Editing a nanobody against a DUF2250 protein

The target was a DUF2250 domain-containing protein from the archaeal order Desulfurococcales. The site was a patch of helices, strands and loops rich in lysine and arginine.

Target sequence: MPKAPTLDEVDIKILKAISEAEAEITCKEISEKTGINVRKIAAKMRKLTKMGLVERIEKGKYKITEEGKAKVS

Starting nanobody: QVQLVESGGGLVQSGDSLRLSCTASGRIADRYALGWYRQAPGKRRELVADIYNSRNIEYADSVKGRFTISRDNTKDTVYLQMNSLKPEDTAVYYCNALDIDTLEQYWGKGTQVTVSS

Here is the predicted structure of the unmutated complex.
């Protein structure tokens, strides 16, 4: 039985970018920092938020969770 | 709410070119990533091309070098120039807009592209 989706290199790169931000960050800002296509970031953000690794603070703004930090430490 | 209307589909021969257009009902500039998806009978819908801006463009491997996506924000329109068409490109082509703040997606009703051999 599948338990949770696995993280790939793109997921980790996004989590690192969010972790390095000292404030809330947007998908556009993540794209600017990482060079990753913004539609791909959006798809990953849905997954990462559902997994509890990222928290959506308000429309379009995100912060990393303690569980997310653990994945990239 | 964004409404999307595709046009430009049709029946063409292998090797021909076709240009699809998709016009949005509202201002789509920096808020939206725009894309073209396609679905052939019995297959899953797949991303064909995506554009956010000139530095943020992606293509499916199967169409690289043949298809070009572009957008004209003054007309709230996204285009797909399809060159060197093959029978394998036969599908309903759907326009998609992704709101990068809400992550909501909007879909057109689709336009049929049929490529005969």
């Amino acid at each position: 039985m599948p338990k949770a989706p696995t993280l790939d290199e793109v997921d980790i790169k996004i989590l690192k970018a969010i972790s390095e931000a000292e404030a809330e960050i947007t998908c556009k800002e993540i794209s600017e920092k990482t060079g990753i296509n913004v539609r791909k970031i959006a798809a990953k953000m849905r997954k990462l938020t559902k997994m509890g690794l990222v928290e959506r603070i308000e429309k379009g703004k995100y912060k990393i969770t303690e569980e997310g930090k653990a994945k990239v430490s | 709410q964004v409404q999307l209307v595709e046009s430009g589909g049709g029946l063409v021969q292998s090797g021909d070119s076709l240009r699809l257009s998709c016009t949005a009902s509202g201002r789509i500039a920096d808020r939206y990533a725009l894309g073209w998806y396609r679905q052939a009978p019995g297959k899953r819908r797949e991303l064909v091309a995506d554009i956010y801006n000139s530095r943020n463009i992606e293509y499916a491997d199967s169409v690289k070098g043949r298809f070009t996506i572009s957008r004209d924000n003054t007309k709230d329109t996204v285009y797909l120039q399809m060159n060197s068409l093959k029978p394998e490109d036969t599908a309903v082509y759907y326009c998609n807009a992704l709101d990068i703040d809400t992550l909501e997606q909007y879909w057109g009703k689709g336009t049929q592209v049929t490529v005969s051999s």

Numbering runs sequentially along each chain and follows no antibody scheme. The structures and the effect of every edit were computed, not measured. Each variant was made from, and compared with, the best design so far, called the template.

The first edit was tyrosine 52 to serine in the nanobody's CDR2, where the ring rested against target Val38. The predicted outcome was a large loss of binding. No reliable pose emerged, perhaps because serine was too small to cover that hydrophobic side chain.

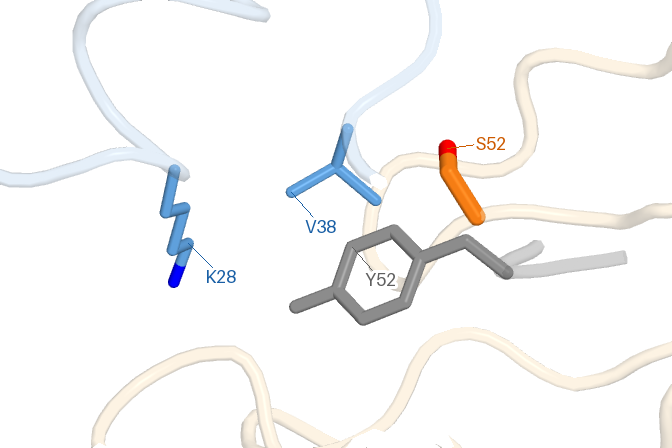
Tyrosine 52 to serine near target Lys28 and Val38, with the old side chain gray, the new one orange and target residues blue. Each close-up shows one of several predicted models, with close polar atoms joined by dashes; a bond that most other predictions lack is treated as absent in the text.

Next came leucine 34 to isoleucine in CDR1, asparagine 56 to aspartate in CDR2 and glutamine 105 to tyrosine in CDR3. Asn56 had hydrogen-bonded to target Ser31, Asn37 and the Val38 backbone, while Leu34 grazed Arg39 and Gln105 grazed Arg39 and Arg46. The trio was worth a look, because it improved predicted binding, and it became the template. Asp56 kept the bonds to Asn37 and Val38, Tyr105 lay against Arg46, and binder Asp30 gained a salt bridge to Lys28. Extra negative charge may have suited this basic surface, but no single edit could be credited.

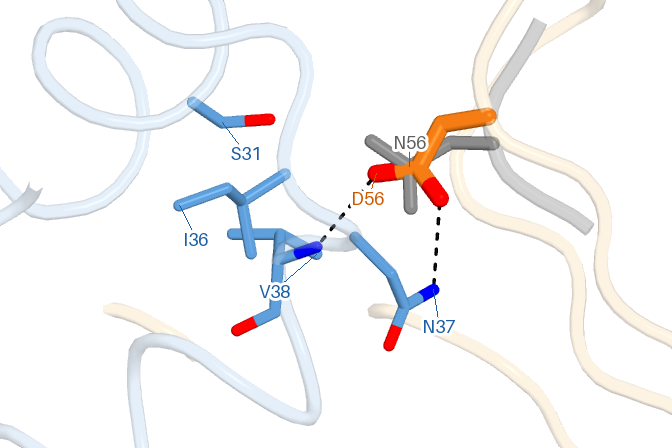
Asparagine 56 to aspartate, with target Ser31, Ile36, Asn37 and Val38.

Aspartate 56 to tryptophan then replaced the side chain bonded to target Asn37 and the Val38 backbone. There was reason to expect much weaker binding. The indole met only Gly35 and made neither bond, suggesting that this spot suited a small hydrogen-bond acceptor.

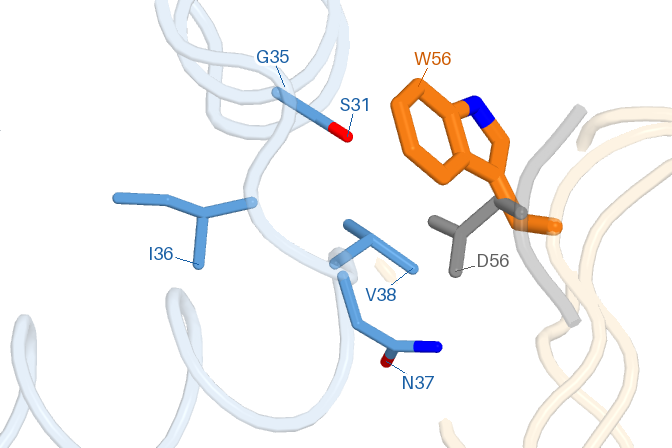
Aspartate 56 to tryptophan, with target Ser31, Gly35, Asn37 and Val38.

Glutamate 58 to leucine altered a CDR2 residue lying against target Asn37. The substitution was about neutral for predicted affinity, so the template stayed. Leucine touched Asn37 and Lys40, and contacts gained elsewhere may have offset the loss of the salt bridge from binder Asp30 to Lys28.

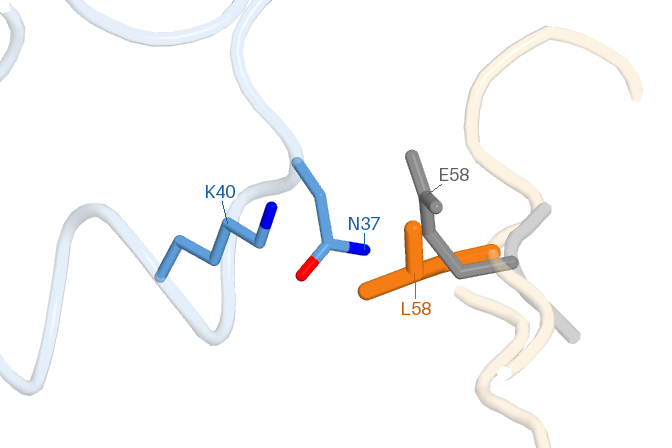
Glutamate 58 to leucine, with target Asn37 and Lys40.

Asparagine 96 to tryptophan changed a CDR3 residue hydrogen-bonded to target Arg39. The computed outcome was a loss of binding. The ring leaned on Arg39, but the arginine's hydrogen bonds to position 96, binder Tyr37 and the Ala33 backbone vanished. New salt bridges from binder Glu58 to Arg39 and Lys40 apparently did not compensate.

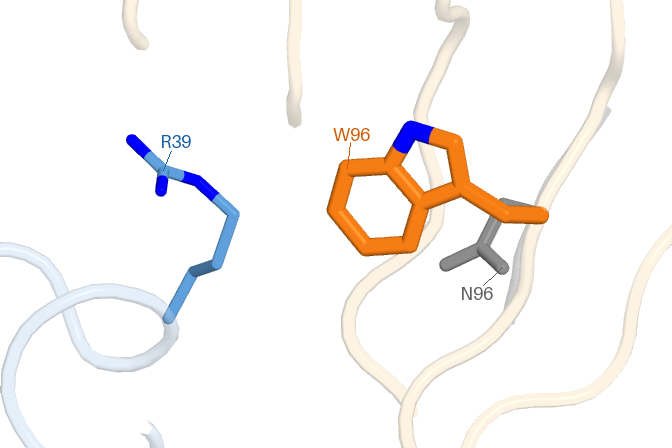
Asparagine 96 to tryptophan, with target Arg39.

Another variant combined aspartate 30 to arginine, tyrosine 52 to isoleucine and leucine 103 to isoleucine. Asp30 had paired with target Lys28, Tyr52 had touched Lys28 and Val38, and Leu103, in CDR3, had touched Ala42 and Arg46. Together the edits sharply impaired predicted binding, leaving no dependable pose. Charge repulsion at Lys28 and the missing ring were both plausible causes.

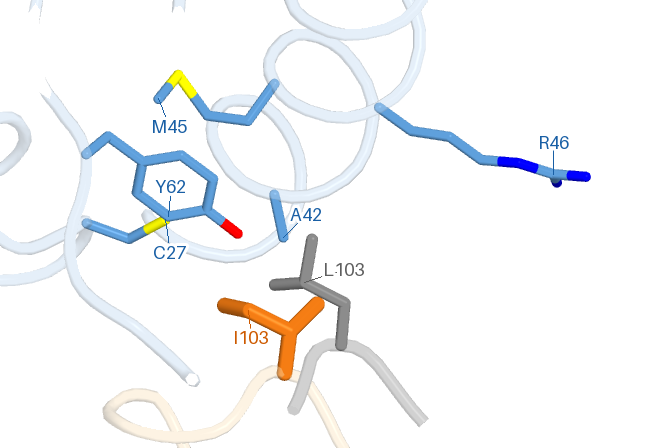
Leucine 103 to isoleucine, with target Cys27, Ala42, Met45, Arg46 and Tyr62.

Leucine 103 to aspartate put a charge where the side chain had met target Ala42 and Arg46. There was reason to expect stronger binding, and this became the template. Asp103 kept a backbone hydrogen bond to Arg46 and added a bond to Tyr62, while binder Tyr37 and Leu47 settled against Arg39 and Glu104 against Lys59. These gains probably outweighed losing the links from binder Asp30 to Lys28 and Asp101 to Gly60.

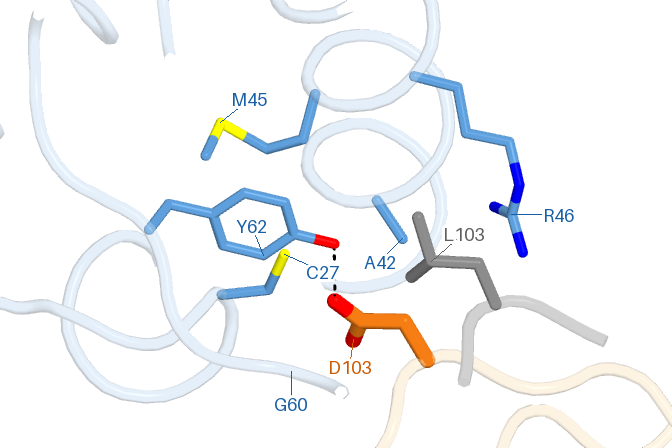
Leucine 103 to aspartate, with target Cys27, Ala42, Arg46 and Tyr62.

Glutamate 58 to leucine was tried again on this template, where the glutamate still lay against target Asn37. The substitution enhanced predicted affinity and was carried forward. Leucine kept that contact, and binder Asp103 reached Cys27. The contacts did not clearly explain the gain, but the edit's value evidently depended on its background.

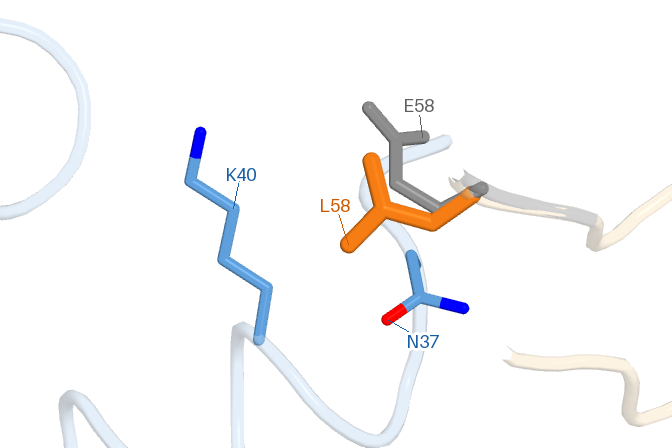
Glutamate 58 to leucine on the Asp103 template, with target Asn37 and Lys40.

Leucine 98 to tryptophan enlarged a CDR3 residue nestled against target Arg39 and Ala42. The predicted outcome was a large loss of binding. Tryptophan also reached Cys27 and Val38, but binder Ile100 left Lys28, Thr102 left Lys59 and Asp103 left Cys27. Its bulk probably displaced the rest of the loop.

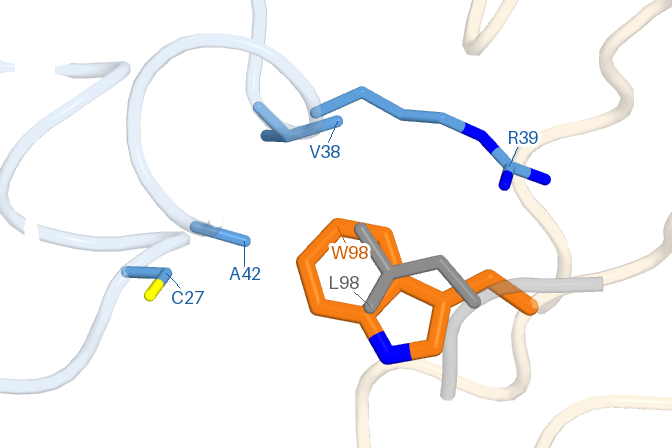
Leucine 98 to tryptophan, with target Cys27, Val38, Arg39 and Ala42.

Glycine 35 to glutamine, leucine 58 to phenylalanine and asparagine 96 to tyrosine came together. Gly35, in CDR1, had skimmed target Arg39, Asn96 had hydrogen-bonded to it, and Leu58 had touched Asn37. The set badly impaired predicted binding, and no convincing pose was found. Crowding around Arg39 was a possible cause, though no edit was isolated.

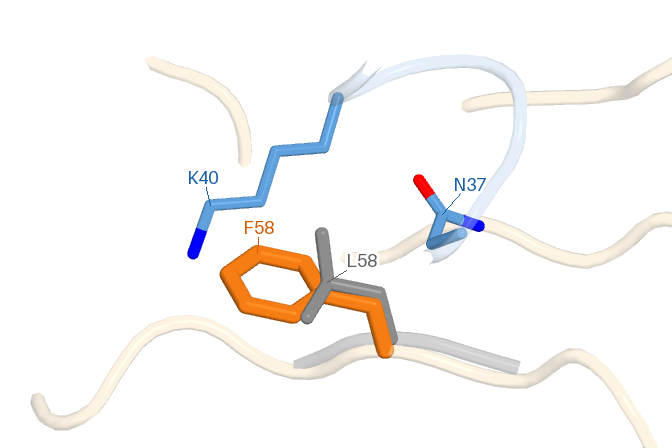
Leucine 58 to phenylalanine, with the variant laid onto the earlier pose beside target Asn37 and Lys40.

Aspartate 50 to tyrosine changed the CDR2 residue that formed a salt bridge with target Arg39 and a hydrogen bond with Asn37. There was reason to expect far weaker binding. The complex had no reliable pose, probably because a neutral ring could not replace the arginine's acidic partner.

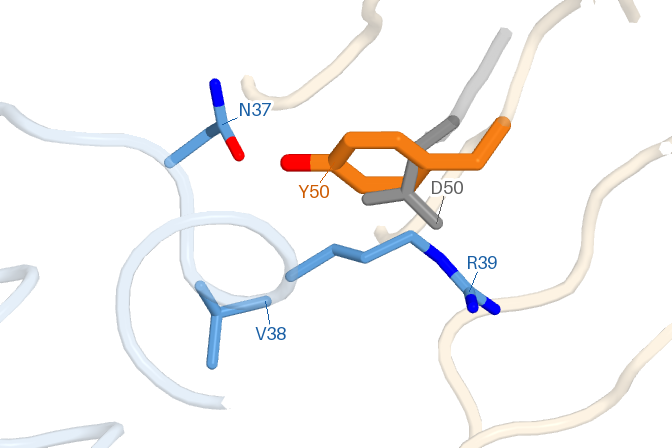
Aspartate 50 to tyrosine, with target Asn37, Val38 and Arg39.

Aspartate 103 to tryptophan replaced a side chain that touched target Cys27 and bonded to Tyr62. The substitution greatly reduced predicted affinity. Tryptophan kept both contacts and spread across Ala42, Met45, Arg46 and Thr49, but binder Tyr37, Ile100 and Glu104 lost their packing against Arg39, Lys28 and Lys59, respectively. Fitting the ring seemed to cost more than it returned.

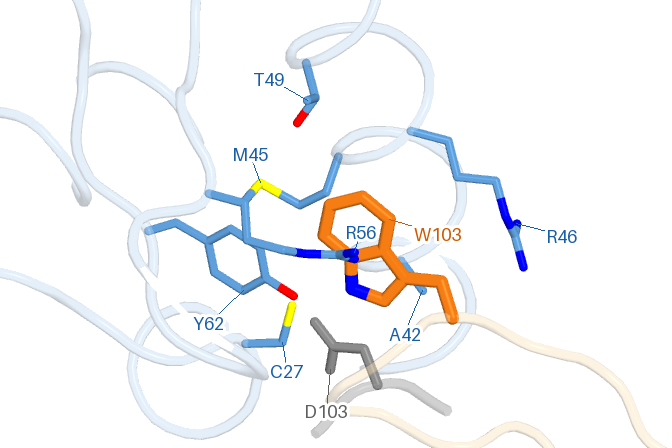
Aspartate 103 to tryptophan, with target Cys27, Ala42, Met45, Arg46, Thr49 and Tyr62.

Aspartate 50 to glutamine was combined with isoleucine 100 to glycine and glutamate 104 to aspartate, both in CDR3. Asp50 had paired with target Arg39, Glu104 had paired with Lys59, and Ile100 had covered Lys28 and Val38. The computed outcome was a large loss of binding, without a trustworthy pose. Removing a charge, stripping a hydrophobic side chain and shortening an acid could each have contributed.

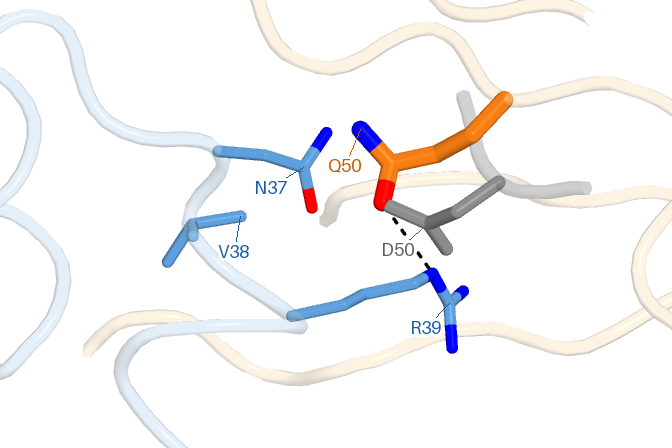
Aspartate 50 to glutamine, with target Asn37, Val38 and Arg39.

Isoleucine 100 to phenylalanine altered that same contact with target Lys28 and Val38. The edit was worth a look, because on its own it severely impaired predicted binding. Phenylalanine retained only Val38, so a flat ring probably fitted less well than a branched chain.

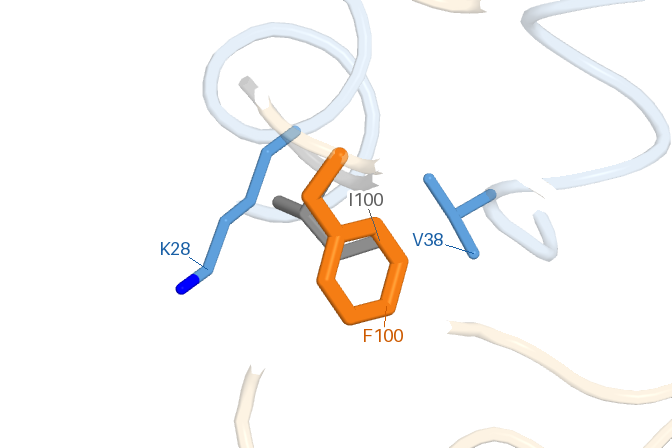
Isoleucine 100 to phenylalanine, with target Lys28 and Val38.

Alanine 33 to glutamate in CDR1 came with alanine 97 to valine and leucine 98 to phenylalanine in CDR3. The Ala33 backbone had bonded to target Arg39, Ala97 had brushed it, and Leu98 had touched it and Ala42. There was reason to expect much weaker binding. The nanobody took a different pose, with Glu33 and Phe98 against Arg46 and no lasting contact for Val97. The larger residues may have been incompatible with the original fit around Arg39.

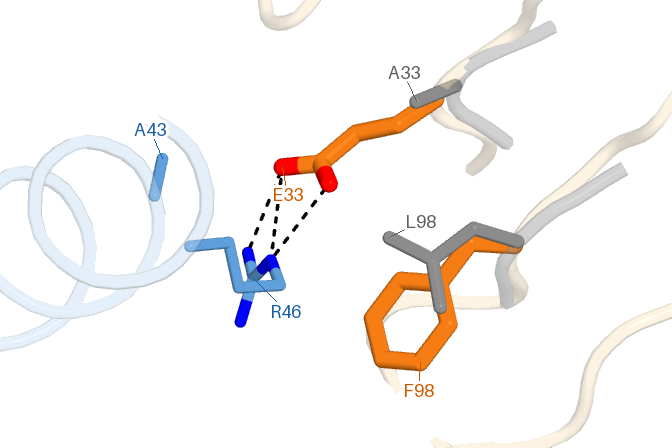
Alanine 33 to glutamate and leucine 98 to phenylalanine, with the old binder laid onto the new pose near target Ala43 and Arg46.

Leucine 98 to tyrosine revisited the contact with target Arg39 and Ala42. The substitution strongly reduced predicted affinity. Tyrosine touched only Ala42, and binder Asp103 left Cys27 and paired with Arg56, as it had with tryptophan at 98. Aromatic rings seemed too bulky here.

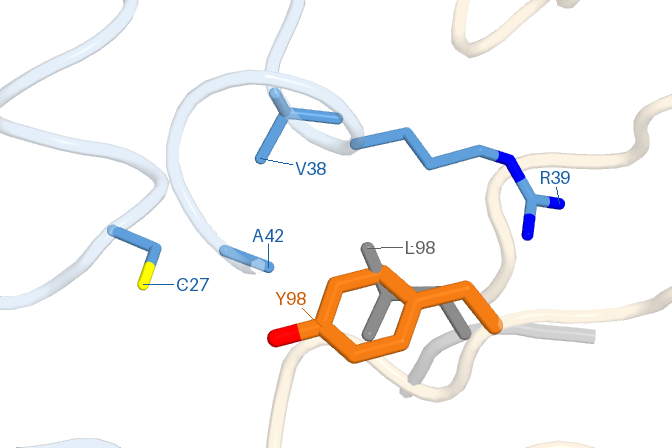
Leucine 98 to tyrosine, with target Cys27, Val38, Arg39 and Ala42.

The best design carried Ile34, Asp56, Leu58, Asp103 and Tyr105. It had a confidently modelled interface and was predicted to bind far better than the starting nanobody.

Final sequence: QVQLVESGGGLVQSGDSLRLSCTASGRIADRYAIGWYRQAPGKRRELVADIYNSRDILYADSVKGRFTISRDNTKDTVYLQMNSLKPEDTAVYYCNALDIDTDEYYWGKGTQVTVSS

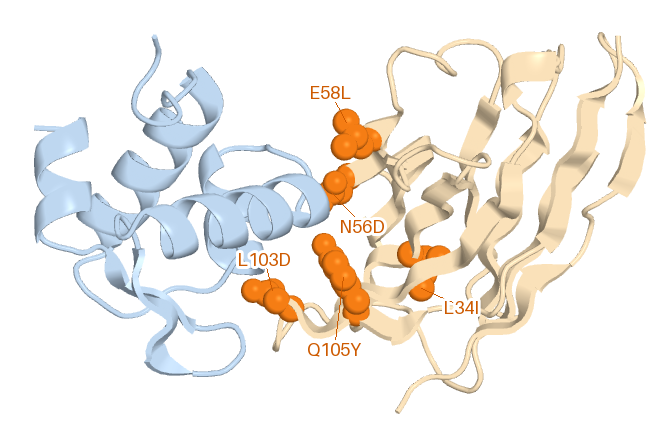
The final complex, with the target pale blue, the binder pale orange and side chains that differ from the start as orange spheres.

The predictions favored a binder built around target Arg39, with an acid at binder position 50, hydrogen bonds from Tyr37, Asn96 and the Ala33 backbone, and leucine at 98. Target Asn37 and Val38 were best served by a small acceptor at 56, tyrosine at 52, isoleucine at 100 and, in the right background, leucine at 58. Aspartate at 103 suited target Tyr62, while Glu104 paired with Lys59. The predictions argued against shrinking Tyr52, losing Asp50, or putting large aromatics at 56, 96, 98, 100 or 103, even where a ring touched more of the target.